The starting design was an antibody Fv of 227 residues, modelled against a SiaC family regulatory phosphoprotein domain-containing protein. It sat across a helical surface of the target and the loops beside it.

Target sequence: MEKHVIQEELKNCPGIVYYPDTNQLELVGRSIPENPELIFRRLDEWITLHFEKNKALNINIQLEYINSGSSKYLYEILKRLTGFGRSGNDVKMKWLYEEDDEAMLELGEHYRDTAGIPLQIEMIV

Starting design: VH: QVQLVQSGAEVKKPGASVKVSCKASGYTFPGYYIHWVRQAPGQGLEWMGYIYAKNGKIKYNEKFKGKATMTSDTSASTAYMELSSLRSDDTAVYYCARPGFPFGRALAYWGQGTTVTVSS VL: DIVMTQSPSTLSASVGDRVTITCKASQSIYNGLAWYQQKPGKAPKLLISDASNLESGVPSRFSGSGSGTEFTLTISSLQPDDFATYFCQQVTSSPYTFGQGTKLEIK

Predicted structure:
Amino acid sequence: MEKHVIQEELKNCPGIVYYPDTNQLELVGRSIPENPELIFRRLDEWITLHFEKNKALNINIQLEYINSGSSKYLYEILKRLTGFGRSGNDVKMKWLYEEDDEAMLELGEHYRDTAGIPLQIEMIV
Amino acid sequence: QVQLVQSGAEVKKPGASVKVSCKASGYTFPGYYIHWVRQAPGQGLEWMGYIYAKNGKIKYNEKFKGKATMTSDTSASTAYMELSSLRSDDTAVYYCARPGFPFGRALAYWGQGTTVTVSS
Amino acid sequence: DIVMTQSPSTLSASVGDRVTITCKASQSIYNGLAWYQQKPGKAPKLLISDASNLESGVPSRFSGSGSGTEFTLTISSLQPDDFATYFCQQVTSSPYTFGQGTKLEIK
């Protein structure tokens, strides 16, 4: 099945792509855009439409870097996905970080701990 | 309004210890990291570490491991930093500070600072 | 540790001048840089986060730019209230190191 590109990966914009065959949403790359609200609003709208027809989603987040401006929008996305999970949908969220990337590990732990987000934090080698 | 109010100035002799408090108000204390930053007289700023009261996570700058001990009391909305085995080069102003929002890393709110003077 | 180097160490300027302070990182910090203003006897005040995001309540004459390893703080028209010491801080990787500071003095 054909992948759905929500956001094309650019130097400072994360790639956001949905893969229907595995029910997998991927966030990858760098998130330091000038207008993070536009990118994350687009993702939020996609999430709304996804759960109108589906009861499950797997999301992997593997970011090289994310700035403070983007981080607060990503938090709202993860909170909303947590809410769908609490409403009986099958939502799995993974935070993937490189072995030496303490900053990305810390950020993942902060998201998980702050709002009770069921974020599975995994080191990648 | 977010406020961080620190304990008063301390004068100590070498070898003593001191515990600086940082009382938070105007927000949900456990939900934000509290950072500690020092400034020796006439010098720049040094990041010492942070504590996250919600789960007790602590990170020290390696330079201050063994010197500083960070703790918190969620029921009192207060973070603490204890300095042990004080030496004259521990003389500095010690600040607590908090990010502007839970996921921020830049320090938007600062305590007024606590002057610790170590002299023989 | 990531070393943050500010230049100049001291800057003399007059009211109305445009001033620029530079901060260089020893390795890429992306845009994980904050700028602070500190006046004698006072705590630092956050001016800019994410290299270029002006904090609420900070005058628009302040601006920041840069990414990677080189960053600038600019004051477009210096006011009497702006004479202070300015610090950059990288917040990308712990320890979250500060630059040594730039003292902005009245000429």

Every structure and effect described here was computed rather than measured. Numbering runs sequentially along each chain, not by an antibody scheme, and binder residues are marked VH or VL.

VH covered most of the helical surface. In CDR-H3, VH F101 lay against target S68 and K72, while VH F103 nestled among target Y75, H110, Y111 and T114. In CDR-H2, VH K57 and K59 formed salt bridges to an acidic stretch that included target E102, E109 and D113. VL covered the loops, with CDR-L1 gathered around target Y65 and VL D50 reaching the backbone of target S68 and G69.

## Trial 1: VH G31S and VL Y30R

With VH G31S and VL Y30R installed, the Fv was predicted to be a far poorer binder, so the start remained the best design so far. VL Y30 had rested against target R30, E64 and Y65 and hydrogen bonded to E64, whereas VH G31 only grazed the target. The variant could not be placed reliably. Trading an aromatic ring for a positive charge beside target R30 is a plausible cause, though the substitutions were not tested separately.

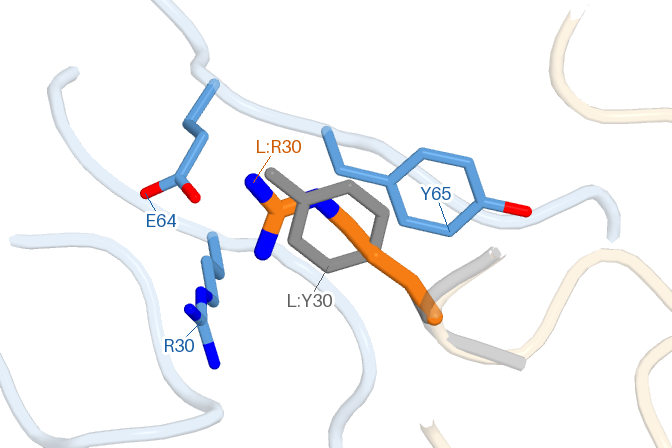
VL Y30R, laid onto the earlier design's pose near target R30, E64 and Y65, with the old side chain in gray, the new one in orange and target residues in blue. Here and below, any dashes link polar atoms that lie close in one sampled model; the text goes by what most predictions agree on, which may be fewer bonds.

## Trial 2: VL N31D

The prediction for VL N31D was a large gain in binding, and it was carried forward. The asparagine had leaned on target I32 and N67. Aspartate kept those contacts and added hydrogen bonds to target Y65 and N67. The two side chains are almost the same size, but a carboxylate is a stronger hydrogen bond acceptor than an amide, which probably suited the donors on this loop.

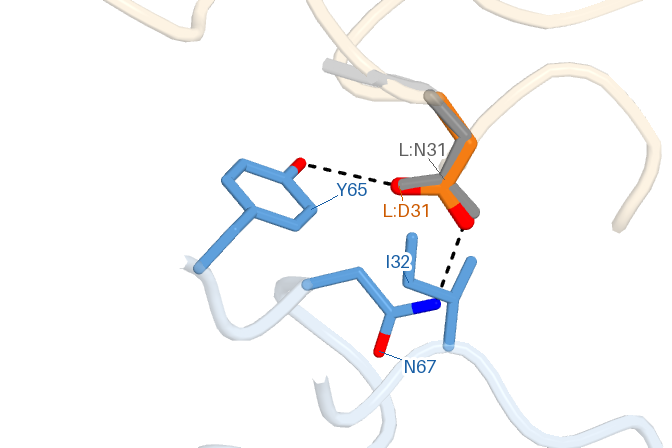
VL N31D beside target I32, Y65 and N67.

## Trial 3: VL D50V and VL S94D

Swapped into the best design so far, VL D50V and VL S94D severely impaired modelled binding and were dropped. Valine still touched target N67 but lost the hydrogen bonds from VL D50 to the backbone of target S68 and G69. Meanwhile, VL D94 put a negative charge near target E102, which serine had hardly reached. The lost bonds, the repulsion or both could account for the result.

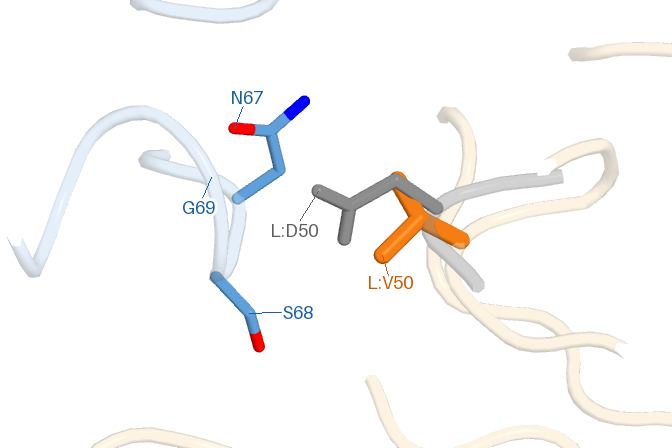
VL D50V beside target N67, S68 and G69.

## Trial 4: VH N55Y and VL D50H

With VH N55Y and VL D50H, predicted binding suffered badly, and neither was kept. VH N55 had hydrogen bonded to target D113, and VL D50 to the backbone of target S68 and G69. Both compact polar groups gave way to rings, which may have been too bulky to preserve that geometry. No dependable pose emerged to show what the new residues did.

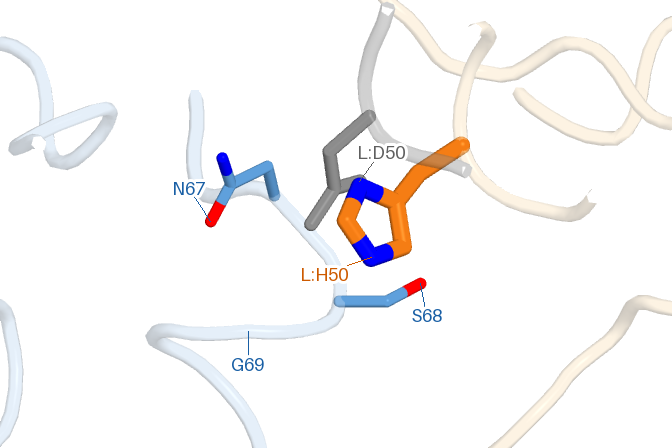
VL D50H with target N67, S68 and G69.

## Trial 5: VH F101R and VL T92R

VH F101R and VL T92R were expected to leave the Fv binding less tightly, and both were set aside. VH R101 replaced the ring's packing against target S68 and K72 with hydrogen bonds to S68. VL R92 stayed against target Y65 and added a salt bridge to target D101, while VH K59 lost one to target E106. The new polar contacts apparently did not repay the losses, and an arginine near target K72 may have brought some repulsion.

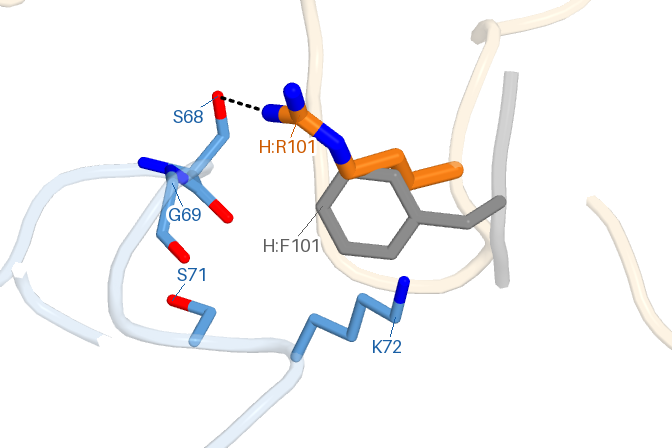
VH F101R among target S68, G69, S71 and K72.

## Trial 6: VH Y33N

For VH Y33N, the computed change in binding was negligible, and the tyrosine stayed. Its ring had lain against target H110, which the shorter asparagine only brushed. That contact seems to have contributed little, perhaps because VH Y52, P102 and F103 also engaged the same histidine.

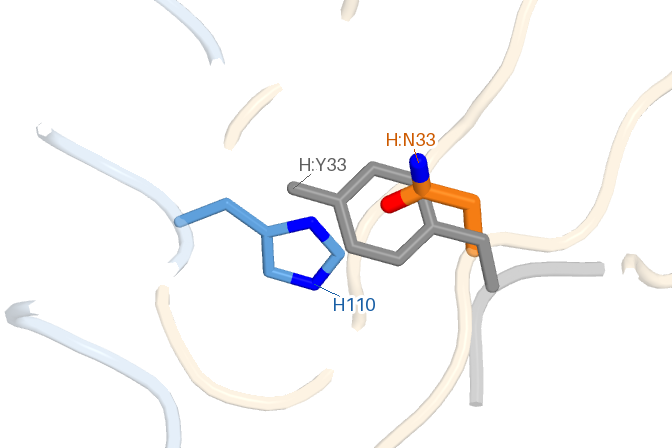
VH Y33N next to target H110.

## Trial 7: VH F101Y and VH F103Y

Carrying VH F101Y and VH F103Y, the Fv was modelled as an inferior binder, so both phenylalanines remained. VH Y101 lost the packing on target S68 and scarcely reached K72. VH Y103 lay against target S71, K72 and Y75, giving up H110, Y111 and T114. Tyrosine adds only a hydroxyl, but that group needs room and a polar partner, and at least one of these sites may have lacked them.

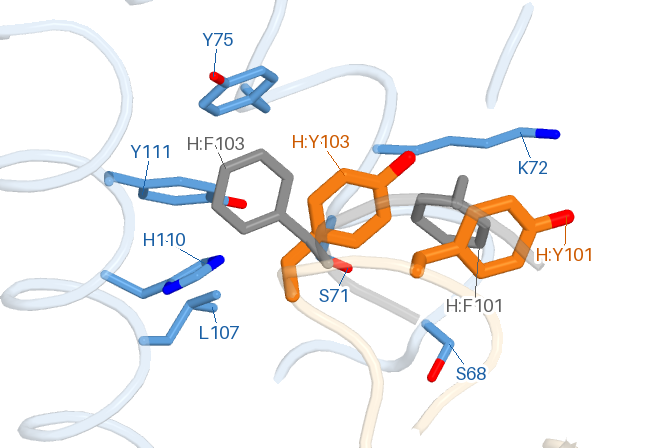
VH F103Y and VH F101Y with target S68, S71, K72, Y75, L107, H110 and Y111.

## Trial 8: VH G31F

The prediction for VH G31F was a gain, and it joined VL N31D in the best design so far. Glycine had made no lasting contact. Phenylalanine settled against target T114, and its backbone hydrogen bonded to target H110. Nearby, VH K57 gained a salt bridge to target E106, while VH K54 let go of target T114. A hydrophobic side chain probably helped by covering surface that glycine could not reach.

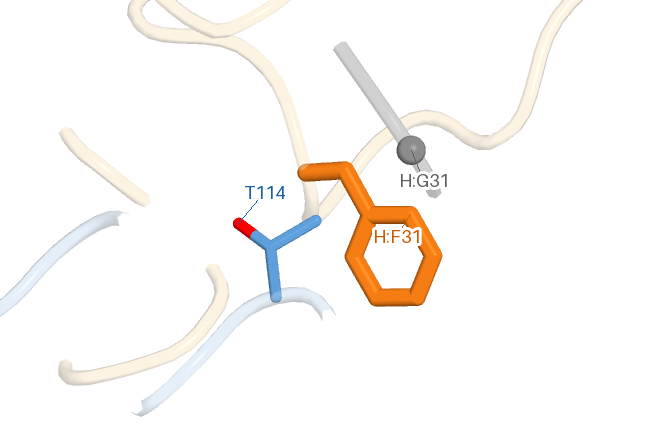
VH G31F next to target T114.

## Trial 9: VH F31L and VH Y50F

Introduced together, VH F31L and VH Y50F did not appreciably alter predicted binding and were not adopted. Leucine reproduced both the packing on target T114 and the backbone hydrogen bond to target H110. VH F50, lacking a hydroxyl, lost the hydrogen bond to target E106. Unless opposing effects cancelled, VH position 31 did not need an aromatic ring, and that bond to E106 was dispensable.

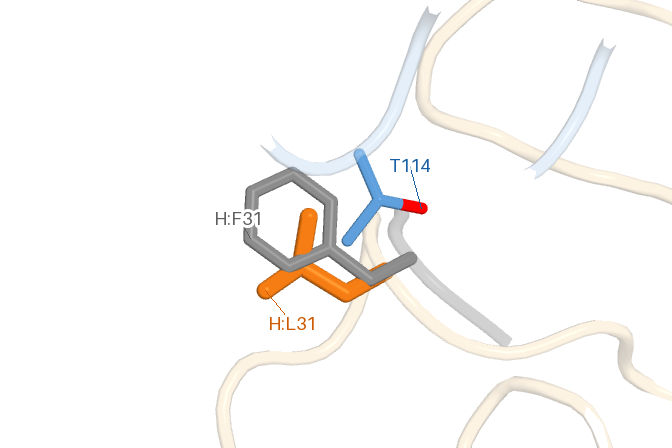
VH F31L next to target T114.

## Trial 10: VH F101Y and VL D31M

Under VH F101Y and VL D31M, computed binding suffered heavily, and the pair was discarded. The complex had no trustworthy pose, so its contacts are unknown. Methionine cannot reproduce the hydrogen bonds that VL D31 made to target Y65 and N67, and tyrosine may have disturbed the fit of VH F101 against target S68 and K72. The loss cannot be assigned to either alone.

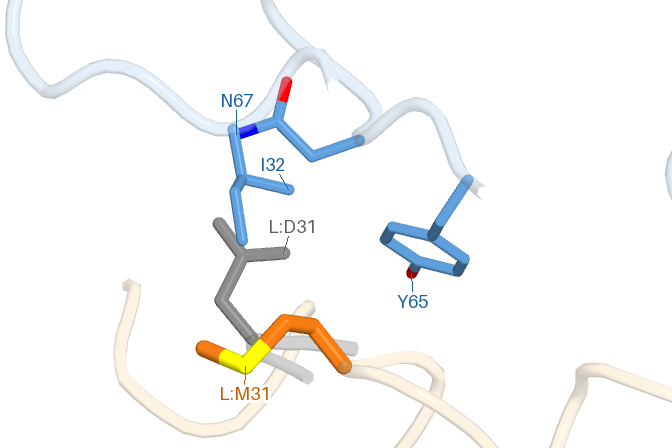
VL D31M with target I32, Y65 and N67.

## Trial 11: VH F101I and VL G32F

VH F101I and VL G32F were predicted to leave the Fv binding far less tightly, and neither went forward. Again the placement was uncertain. VL G32 had approached closely enough for its backbone to hydrogen bond to target Y65, so there may have been no room for a ring. Branched isoleucine might also have fitted target S68 and K72 less well than flat phenylalanine did.

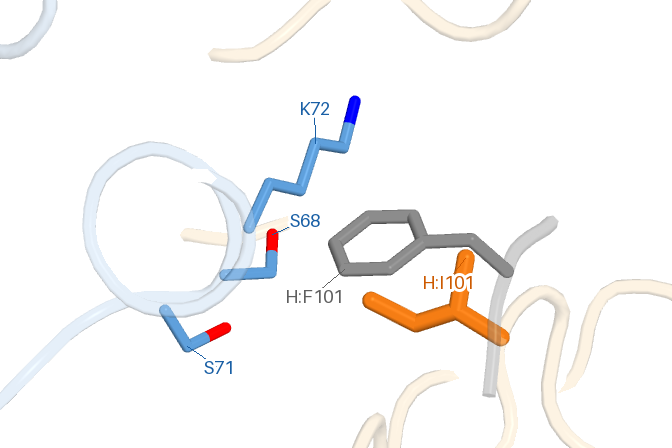
VH F101I near target S68, S71 and K72.

## Trial 12: VL T92K

For VL T92K, the modelled change in binding was essentially none, and threonine was retained. Lysine lay against target Y65 just as threonine had, with no new partner for its charge. This tolerance of a long, positive side chain hints that VH F101R was the costlier half of trial 5, although lysine and arginine are not interchangeable.

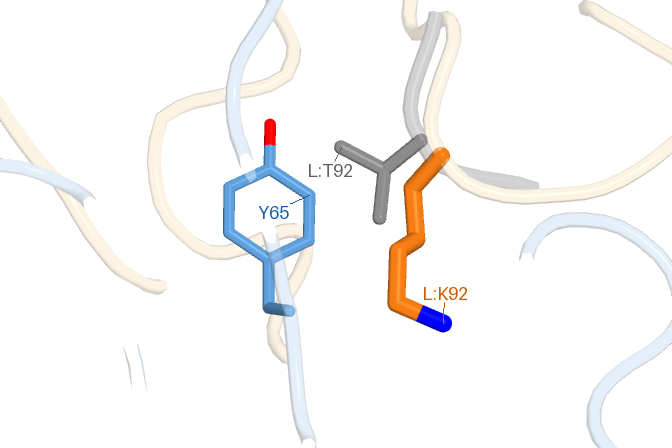
VL T92K next to target Y65.

## Trial 13: VH Y33I and VL D31T

With VH Y33I and VL D31T in place, the Fv was predicted to be a weaker binder, and both were rejected. Isoleucine preserved the contact with target H110. Threonine still touched target I32 but lost the packing on N67 and the hydrogen bonds to Y65 and N67. Since VH position 33 had already tolerated asparagine, the VL substitution was the likelier cause.

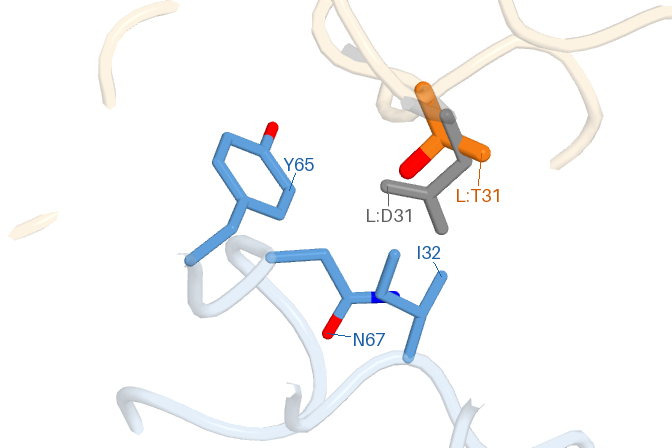
VL D31T beside target I32, Y65 and N67.

## Trial 14: VL D31V

The computed result for VL D31V alone was a loss of binding, so aspartate stayed. Valine made nonpolar contact with target I32 and Y65, but its side chain could not hydrogen bond. As in trial 13, backbone hydrogen bonds from VH F103 to target S71 and from VH R105 to target S68 also disappeared. The aspartate may therefore have helped seat CDR-H3 as well as gripping the target loop.

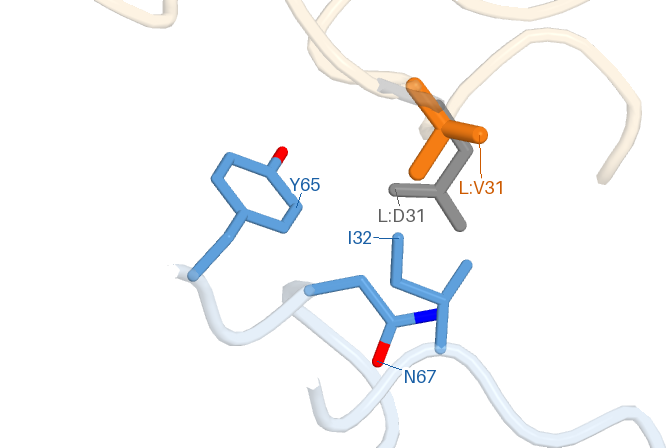
VL D31V with target I32, Y65 and N67.

## Trial 15: VH R105T

Placed in the best design so far, VH R105T left predicted binding about the same and was not kept. Arginine had hydrogen bonded to target Y65 and the backbone of target I66. Threonine lost both but retained the bond from its own backbone to target S68. The arginine's bonds may have barely repaid the cost of immobilising a long, well-hydrated side chain.

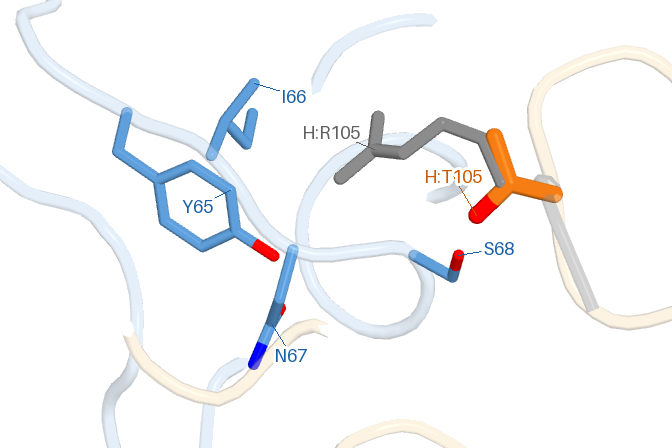
VH R105T near target Y65, I66, N67 and S68.

## Trial 16: VH K54G and VL P95R

With VH K54G and VL P95R, modelled binding improved, and both were carried forward. VL P95 had had no stable contact, whereas arginine formed a salt bridge to target E102, and neighbouring VL S94 gained a hydrogen bond to target E106. VH G54 gave up the lysine's contact with target D113, and VH K57 lost its hold on target E106. A new positive charge facing the acidic helix is an appealing explanation, but neither substitution was tested alone.

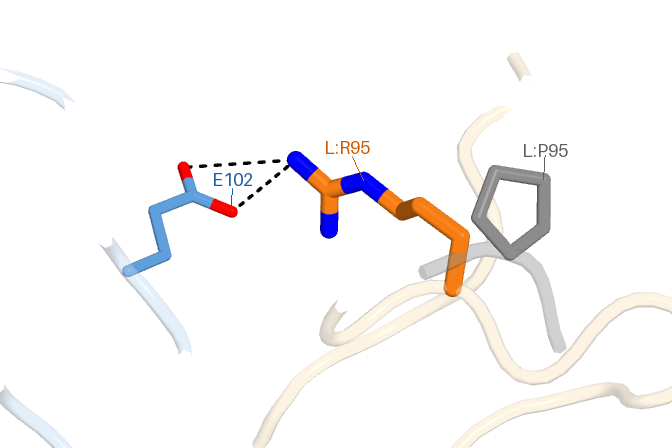
VL P95R next to target E102.

## The resulting design

The best design overall carried VH G31F, VH K54G, VL N31D and VL P95R. It was predicted to bind far better than the start, with a confidently modelled interface.

Final design: VH: QVQLVQSGAEVKKPGASVKVSCKASGYTFPFYYIHWVRQAPGQGLEWMGYIYAGNGKIKYNEKFKGKATMTSDTSASTAYMELSSLRSDDTAVYYCARPGFPFGRALAYWGQGTTVTVSS VL: DIVMTQSPSTLSASVGDRVTITCKASQSIYDGLAWYQQKPGKAPKLLISDASNLESGVPSRFSGSGSGTEFTLTISSLQPDDFATYFCQQVTSSRYTFGQGTKLEIK

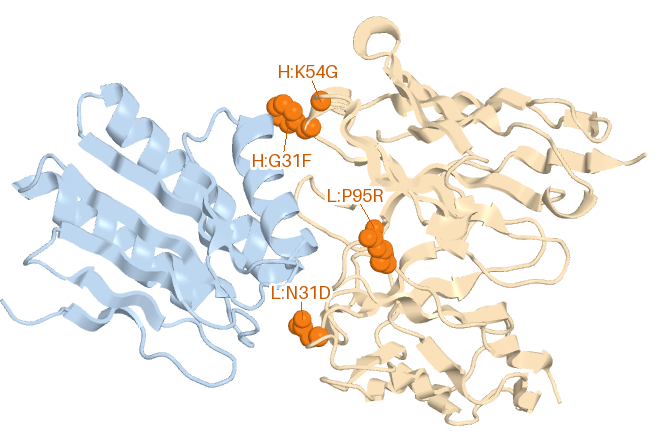
The whole final complex, with the target in pale blue, the binder in pale orange and side chains that differ from the start as orange spheres.

On the target's loops, the predictions favor compact hydrogen bond acceptors. The clearest case is aspartate at VL 31, facing target Y65 and N67, which outperformed both asparagine and valine. They also favor keeping VL D50 at the backbone of target S68 and G69, tyrosine at VL 30 and glycine at VL 32, although that evidence comes from paired substitutions.

On the helices, they favor hydrophobic cover: phenylalanine at VH 101 and 103, again judged from pairs, and phenylalanine or probably leucine at VH 31, against target T114. Acidic target E102, E106 and E109 appear to suit positive partners such as VH K57, VH K59 and VL R95. VH 33, 50 and 105 and VL 92 look more forgiving.

The changes to avoid, by these predictions, are removing the aspartates at VL 31 and 50, adding bulk at VL 32, making the CDR-H3 phenylalanines more polar, and placing like charges beside target R30 or E102.